# Fitting a minibinder to a heavy-metal-associated domain

The surface covered by the binder in this example consisted of a cysteine-bearing loop, the start of the helix that followed it, and two neighboring loops. It belonged to a heavy-metal-associated domain-containing protein from Prolixibacteraceae, and the binder was a helical miniprotein of 88 residues. All structures and binding effects described here were computed rather than measured.

Target sequence: MERVVLKTDLSCPHCIKKVEPILKSEKGVIDYSIDLNHPEKRITISSEEININNLIANIERVGYKAERV

Starting binder: SVTLRDIRRFVERYVRDEEIVRKIMHHGSDVAEAIESGEFPEEVLMRQLRMDVRELLEKAGVEDVEEVAEGILRLFRRLGRQLRAARQ

In the starting model, binder helix 2 ran across target D9, S11, C12, H14, C15 and K18, and also reached Y64. The following binder loop met target P13, H14 and K17, while helix 3 lay against target C12, L36, N37, P39 and K41. Each candidate carried one mutation, made in the running best and compared with it.

## Helices 2 and 3 around the cysteine loop

The first candidate, Q48I, scored far below the starting design. Q48 in binder helix 3 had packed against target L36, but with isoleucine there the binder could not be placed reliably on the target. Isoleucine branches close to the backbone and has no polar tip, so it may have lacked the shape or reach that this site required.

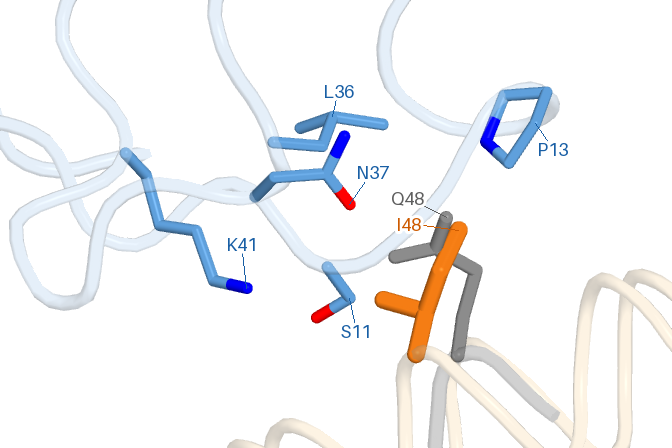
Q48I is shown near target L36 and N37, with the old side chain in gray, the new one in orange and target residues in blue. Dashes in these pictures mark polar contacts in a single prediction; only those that persist from model to model count as bonds in the text.

A34T, in helix 2, was predicted to be strongly deleterious. The binder's alanine had rested against target H14, and the threonine variant gave no dependable model of the complex. A plausible reading was that the space beside H14 accommodated a methyl group and little more.

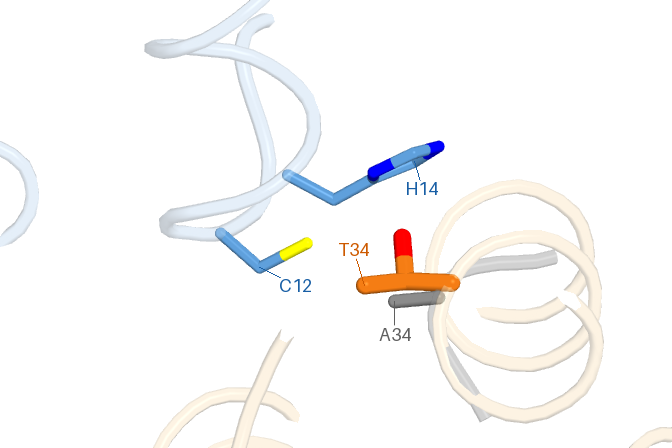
A34T is overlaid on the earlier design's pose, beside target C12 and H14.

With H27Q, predicted affinity decreased sharply. Binder H27, in helix 2, had lain against target D9 and S11 and formed a hydrogen bond to S11, whereas the variant's binding mode was uncertain. Glutamine can also form hydrogen bonds, which suggested that the flat shape or fixed geometry of the histidine ring mattered as well.

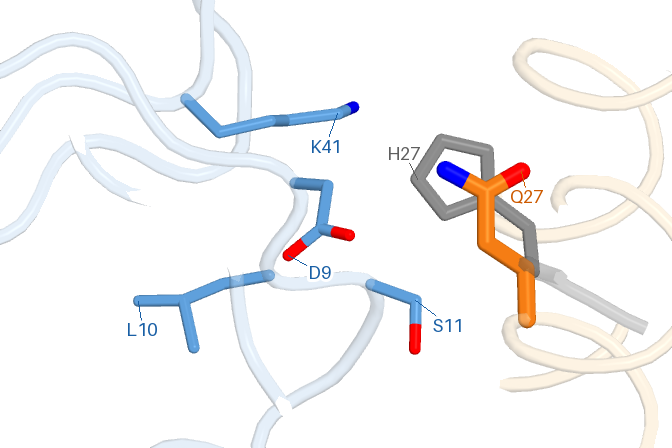
H27Q is shown with target D9, L10, S11 and K41.

D52A was computed to be highly unfavorable. It removed the helix 3 carboxylate that had formed a salt bridge with target K41, and no convincing arrangement of the two chains emerged. The charge pair probably helped to hold helix 3 in position. The starting design remained the running best.

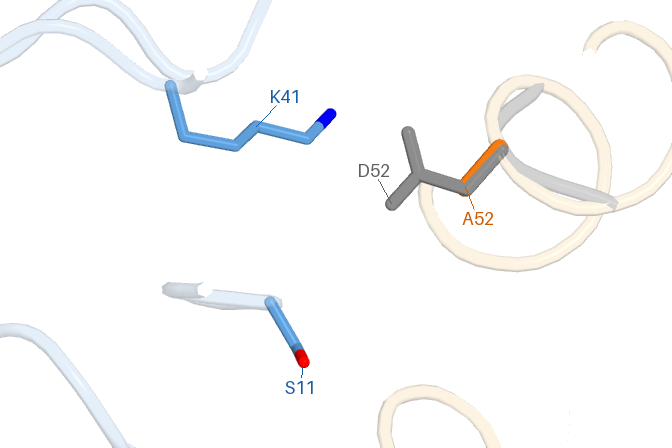
D52A is overlaid on the earlier design's pose, near target S11 and K41.

## The contacts with target P39 and H14

E55R was predicted to be beneficial, and it became the running best. In binder helix 3, both the old glutamate and the new arginine packed against target P39. The mutation reversed the charge and lengthened the side chain, but the unchanged contact did not explain the gain.

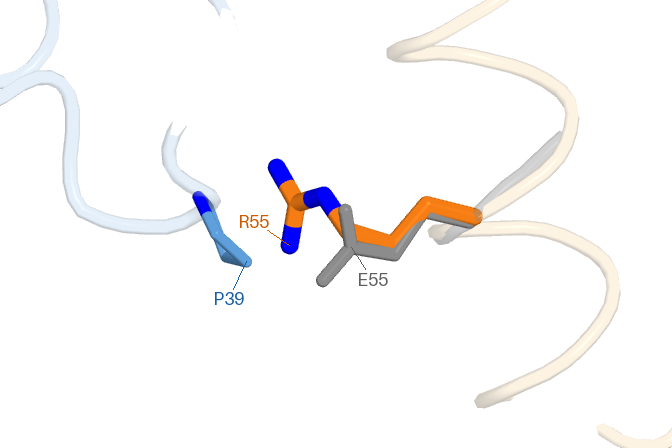
E55R is shown beside target P39.

S37L scored below the new running best. At this position, late in binder helix 2, serine and leucine alike only grazed target H14. Nearby, however, binder E33 lost both its packing against H14 and its salt bridge with target K18. The larger side chain appeared to disturb a useful neighbor while adding little of its own.

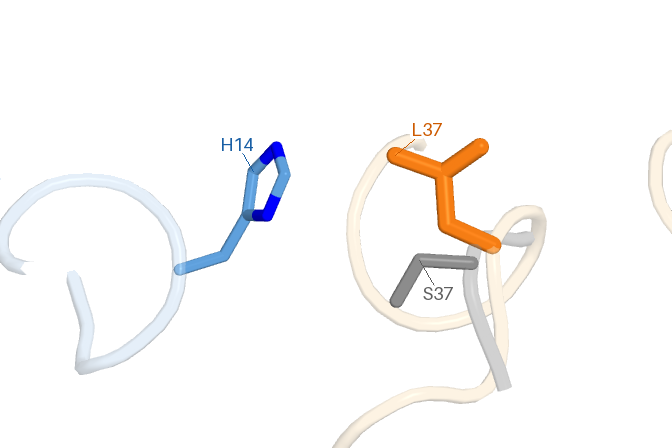
S37L is shown beside target H14.

A34T, now tried alongside R55, was again expected to reduce affinity greatly. Where the alanine had fitted against target H14, threonine once more left the complex poorly defined. The gain in helix 3 evidently could not offset this change in helix 2.

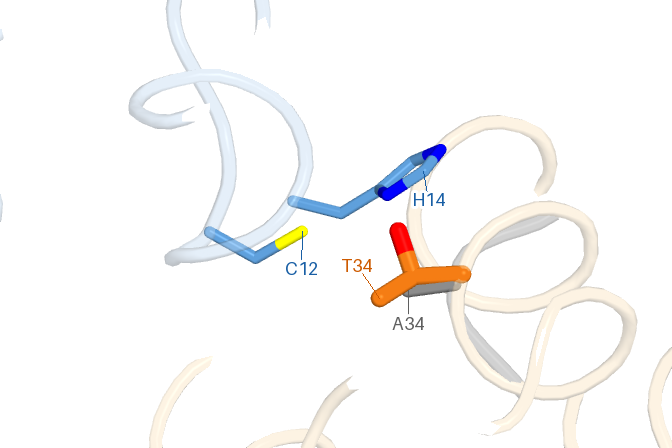
A34T is superimposed on the earlier design's pose, with target C12 and H14.

R55P scored far below the running best. Binder R55 had leaned on target P39, whereas proline made no lasting contact with the target, and binder Q48 also lost its packing against target L36. Proline lacks the backbone NH used in helical hydrogen bonding, so it may have distorted helix 3. Added packing in helix 2, of H26 against target Y64 and H27 against target D9, did not compensate.

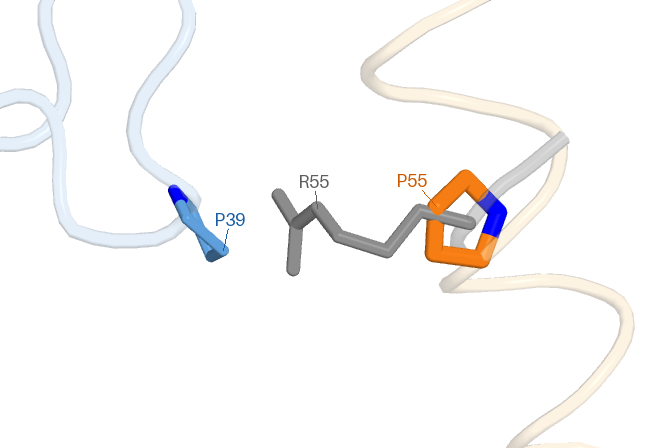
R55P is shown with target P39.

## The early turns of helix 2 and the amino terminus

Predicted affinity decreased steeply with H26M. Binder H26 had packed against target D9 and formed hydrogen bonds to both its side chain and its backbone. Methionine kept only the packing, and binder Q48 again lost its contact with target L36. A nonpolar side chain seemed a poor partner for this acidic stretch of loop.

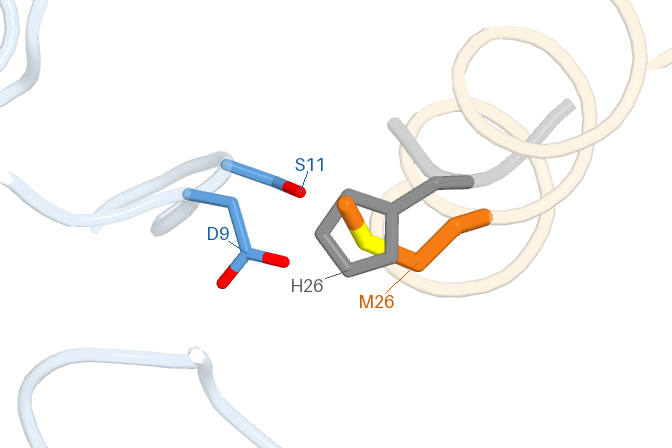
H26M is shown near target D9 and S11.

R22Y was computed to be strongly unfavorable. Binder R22, in helix 2, had sat close to the similarly charged target K65, which the tyrosine merely brushed. Removing a repulsion would ordinarily help, so these contacts did not account for the result.

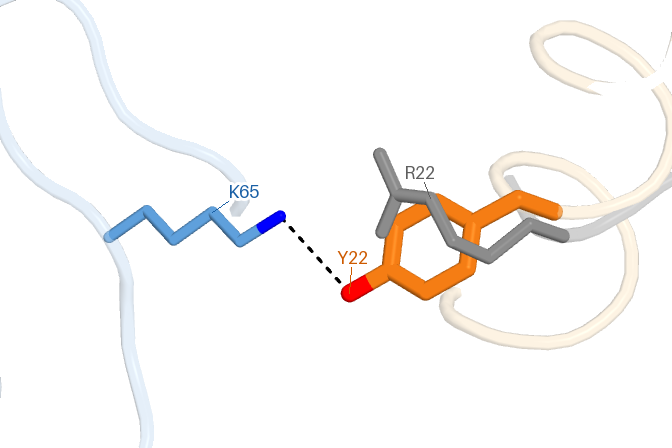
R22Y is shown beside target K65.

H26K was expected to enhance affinity and joined E55R in the running best. Lysine gave up the histidine's hydrogen bonds to target D9, but still packed against that residue and formed a new hydrogen bond to the backbone of target G63. Its positive charge may also have suited the nearby aspartate. Together with the methionine result, this suggested that binder position 26 needed a hydrogen-bond donor, although the partner could vary.

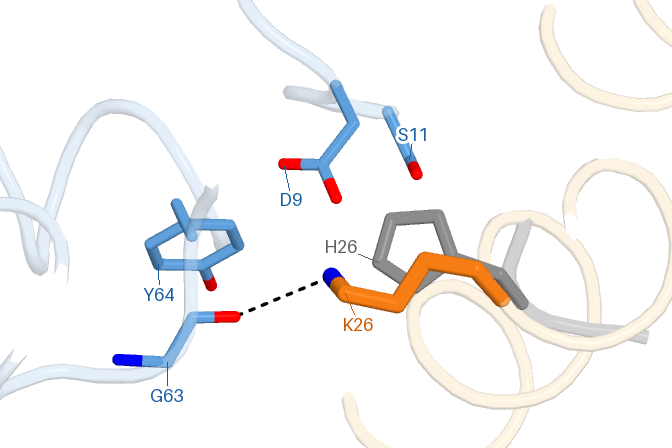
H26K is shown with target D9, S11, G63 and Y64.

V2I was predicted to be neutral and was not carried forward. Neither valine nor isoleucine, in the loop at the binder's amino terminus, made a persistent contact with the target. A conservative change away from the interface presumably had little to act on.

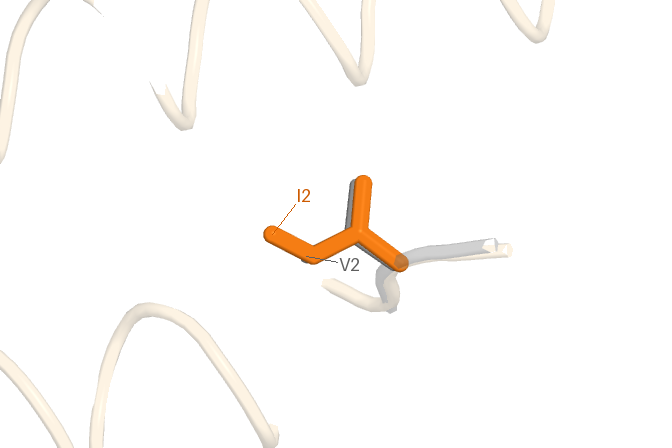
V2I is shown with no target residue close enough to be drawn.

## Helix 3 beside target K41

D52A, repeated in the H26K/E55R background, scored far below the running best. As before, the salt bridge from binder D52 to target K41 was removed and the binder had no well-defined position. The mutations retained so far had apparently not made this interaction dispensable.

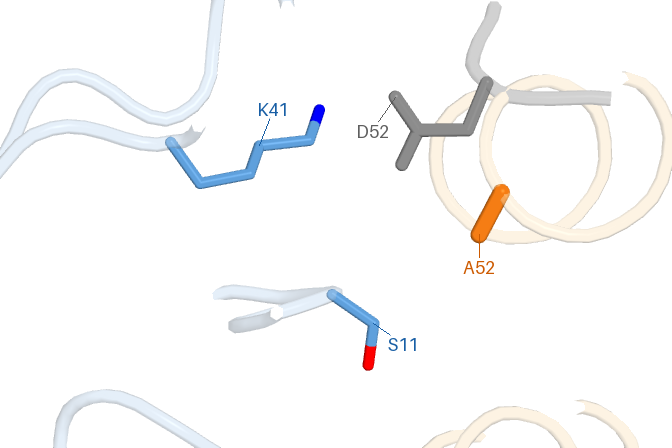
D52A is shown near target S11 and K41.

D52S was likewise predicted to be highly deleterious. Serine kept a small polar group at the position but could not form the salt bridge with target K41, and the modelled complex was again unreliable. Since alanine and serine fared alike, the likely requirement was the negative charge, held at a suitable distance from the helix.

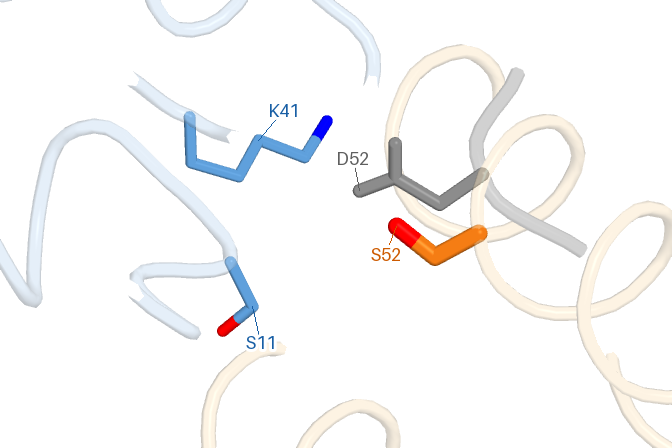
D52S is shown with target S11 and K41.

The reversion R55E was computed to be unfavorable, so arginine stayed. In this background, binder R55 packed against target P39 and donated a hydrogen bond to the backbone of target N37, despite lying near the positive charge of target K41. Glutamate kept only the P39 contact. The hydrogen bond offered a possible reason for the preference, although it had not appeared when arginine was first introduced.

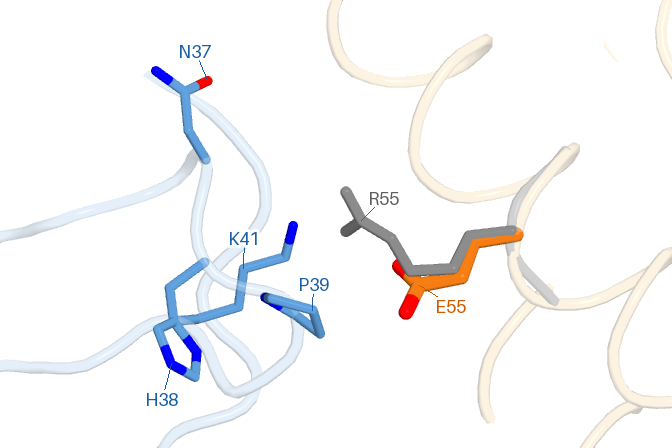
R55E is shown with target N37, H38, P39 and K41.

## The surface formed by target C12, P13 and H14

A34S was expected to reduce affinity severely. Binder A34 had sat against target H14, and with serine no trustworthy placement of the binder was found. Serine is unbranched and only a little larger than alanine, so threonine's branching could not be the whole explanation at this position. Both residues added a hydroxyl, which may have been too bulky or too polar for the close contact.

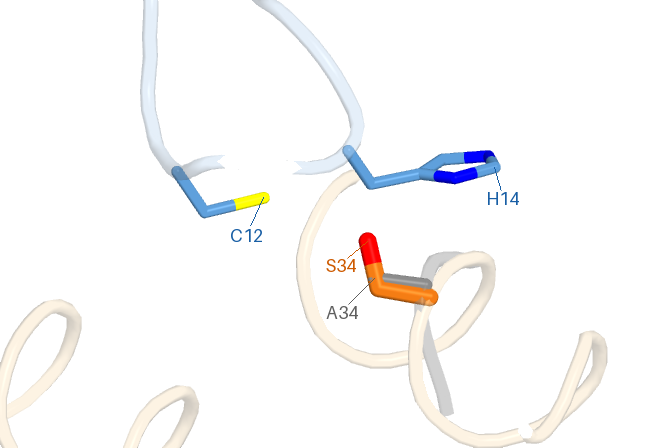
A34S is overlaid on the earlier design's pose, beside target C12 and H14.

F40Y left predicted affinity essentially unchanged, and phenylalanine was kept. From the binder loop between helices 2 and 3, F40 had packed against target P13, H14 and K17. Tyrosine retained the P13 and H14 contacts and added a hydrogen bond to H14, but the K17 contact disappeared, as did the packing of binder V31 against target C12. The gain and the losses may have roughly cancelled.

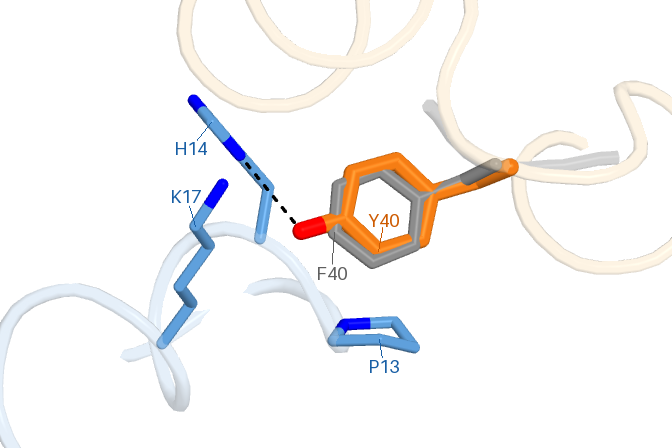
F40Y is shown with target P13, H14 and K17.

With Q48Y, predicted affinity increased, and this candidate became the running best. Binder Q48 had packed against target L36 and, in this background, formed a hydrogen bond to its backbone. Tyrosine lost that bond but spread its packing across target C12, P13 and L36. Given the isoleucine result, hydrophobicity alone seemed insufficient, and the benefit more likely came from the reach and flat face of the ring.

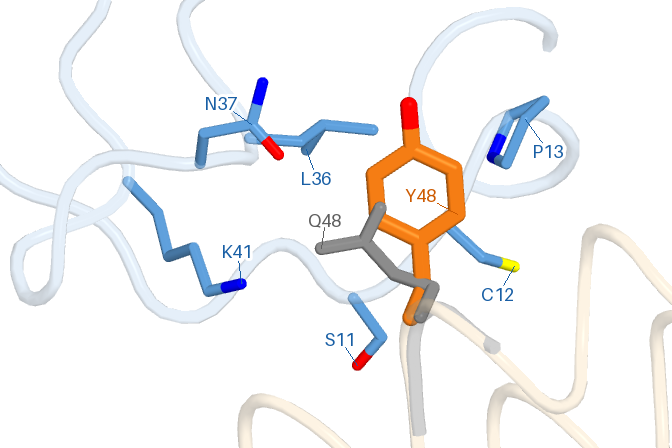
Q48Y is shown among target residues including C12, P13 and L36.

L45A scored below the running best and was set aside. Binder L45, one turn from Y48 in helix 3, had packed against target C12, which alanine scarcely reached. Shortening the side chain probably left this nonpolar contact underfilled.

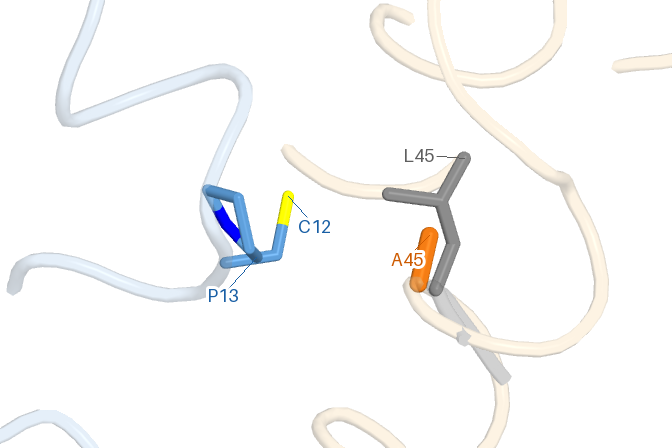
L45A is shown beside target C12 and P13.

## The interface as a whole

The best design overall was H26K/Q48Y/E55R. It scored far above the starting design, and its interface was predicted with confidence.

Final binder: SVTLRDIRRFVERYVRDEEIVRKIMKHGSDVAEAIESGEFPEEVLMRYLRMDVRRLLEKAGVEDVEEVAEGILRLFRRLGRQLRAARQ

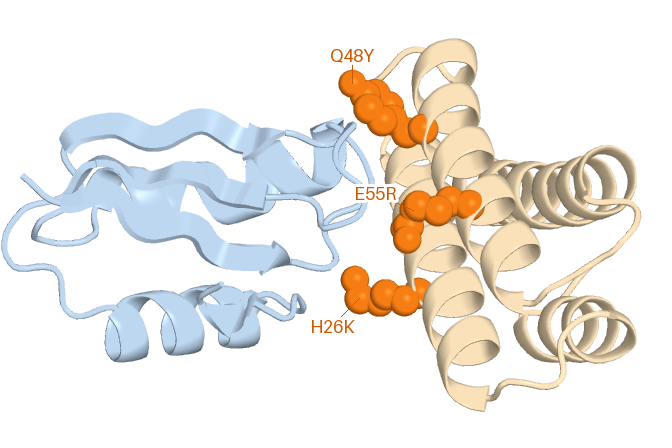
The whole final complex is shown with the target in pale blue, the binder in pale orange and the side chains that differ from the start as orange spheres.

At the center of the site, the predictions favored side chains closely matched to the target's shape. These were a tyrosine at binder position 48 spanning target C12, P13 and L36, a leucine at 45 against target C12, and a small alanine at 34 against target H14. At binder position 40, phenylalanine and tyrosine served about equally well over target P13 and H14.

Around that center, they favored specific polar partners: histidine at binder position 27 for target S11, aspartate at 52 for target K41, lysine at 26 for the backbone of target G63, and arginine at 55 over target P39. The final model also paired binder D30 with target S11, binder E33 with target K18 and binder E39 with target K17, although these positions were never mutated.

The predictions disfavored a hydroxyl-bearing residue at binder position 34, loss of the charge at 52, glutamine at 27, methionine at 26, isoleucine at 48, alanine at 45, and proline or glutamate at 55. They also favored keeping binder R22 over tyrosine and S37 over leucine, even though neither original residue made an obviously helpful contact with the target.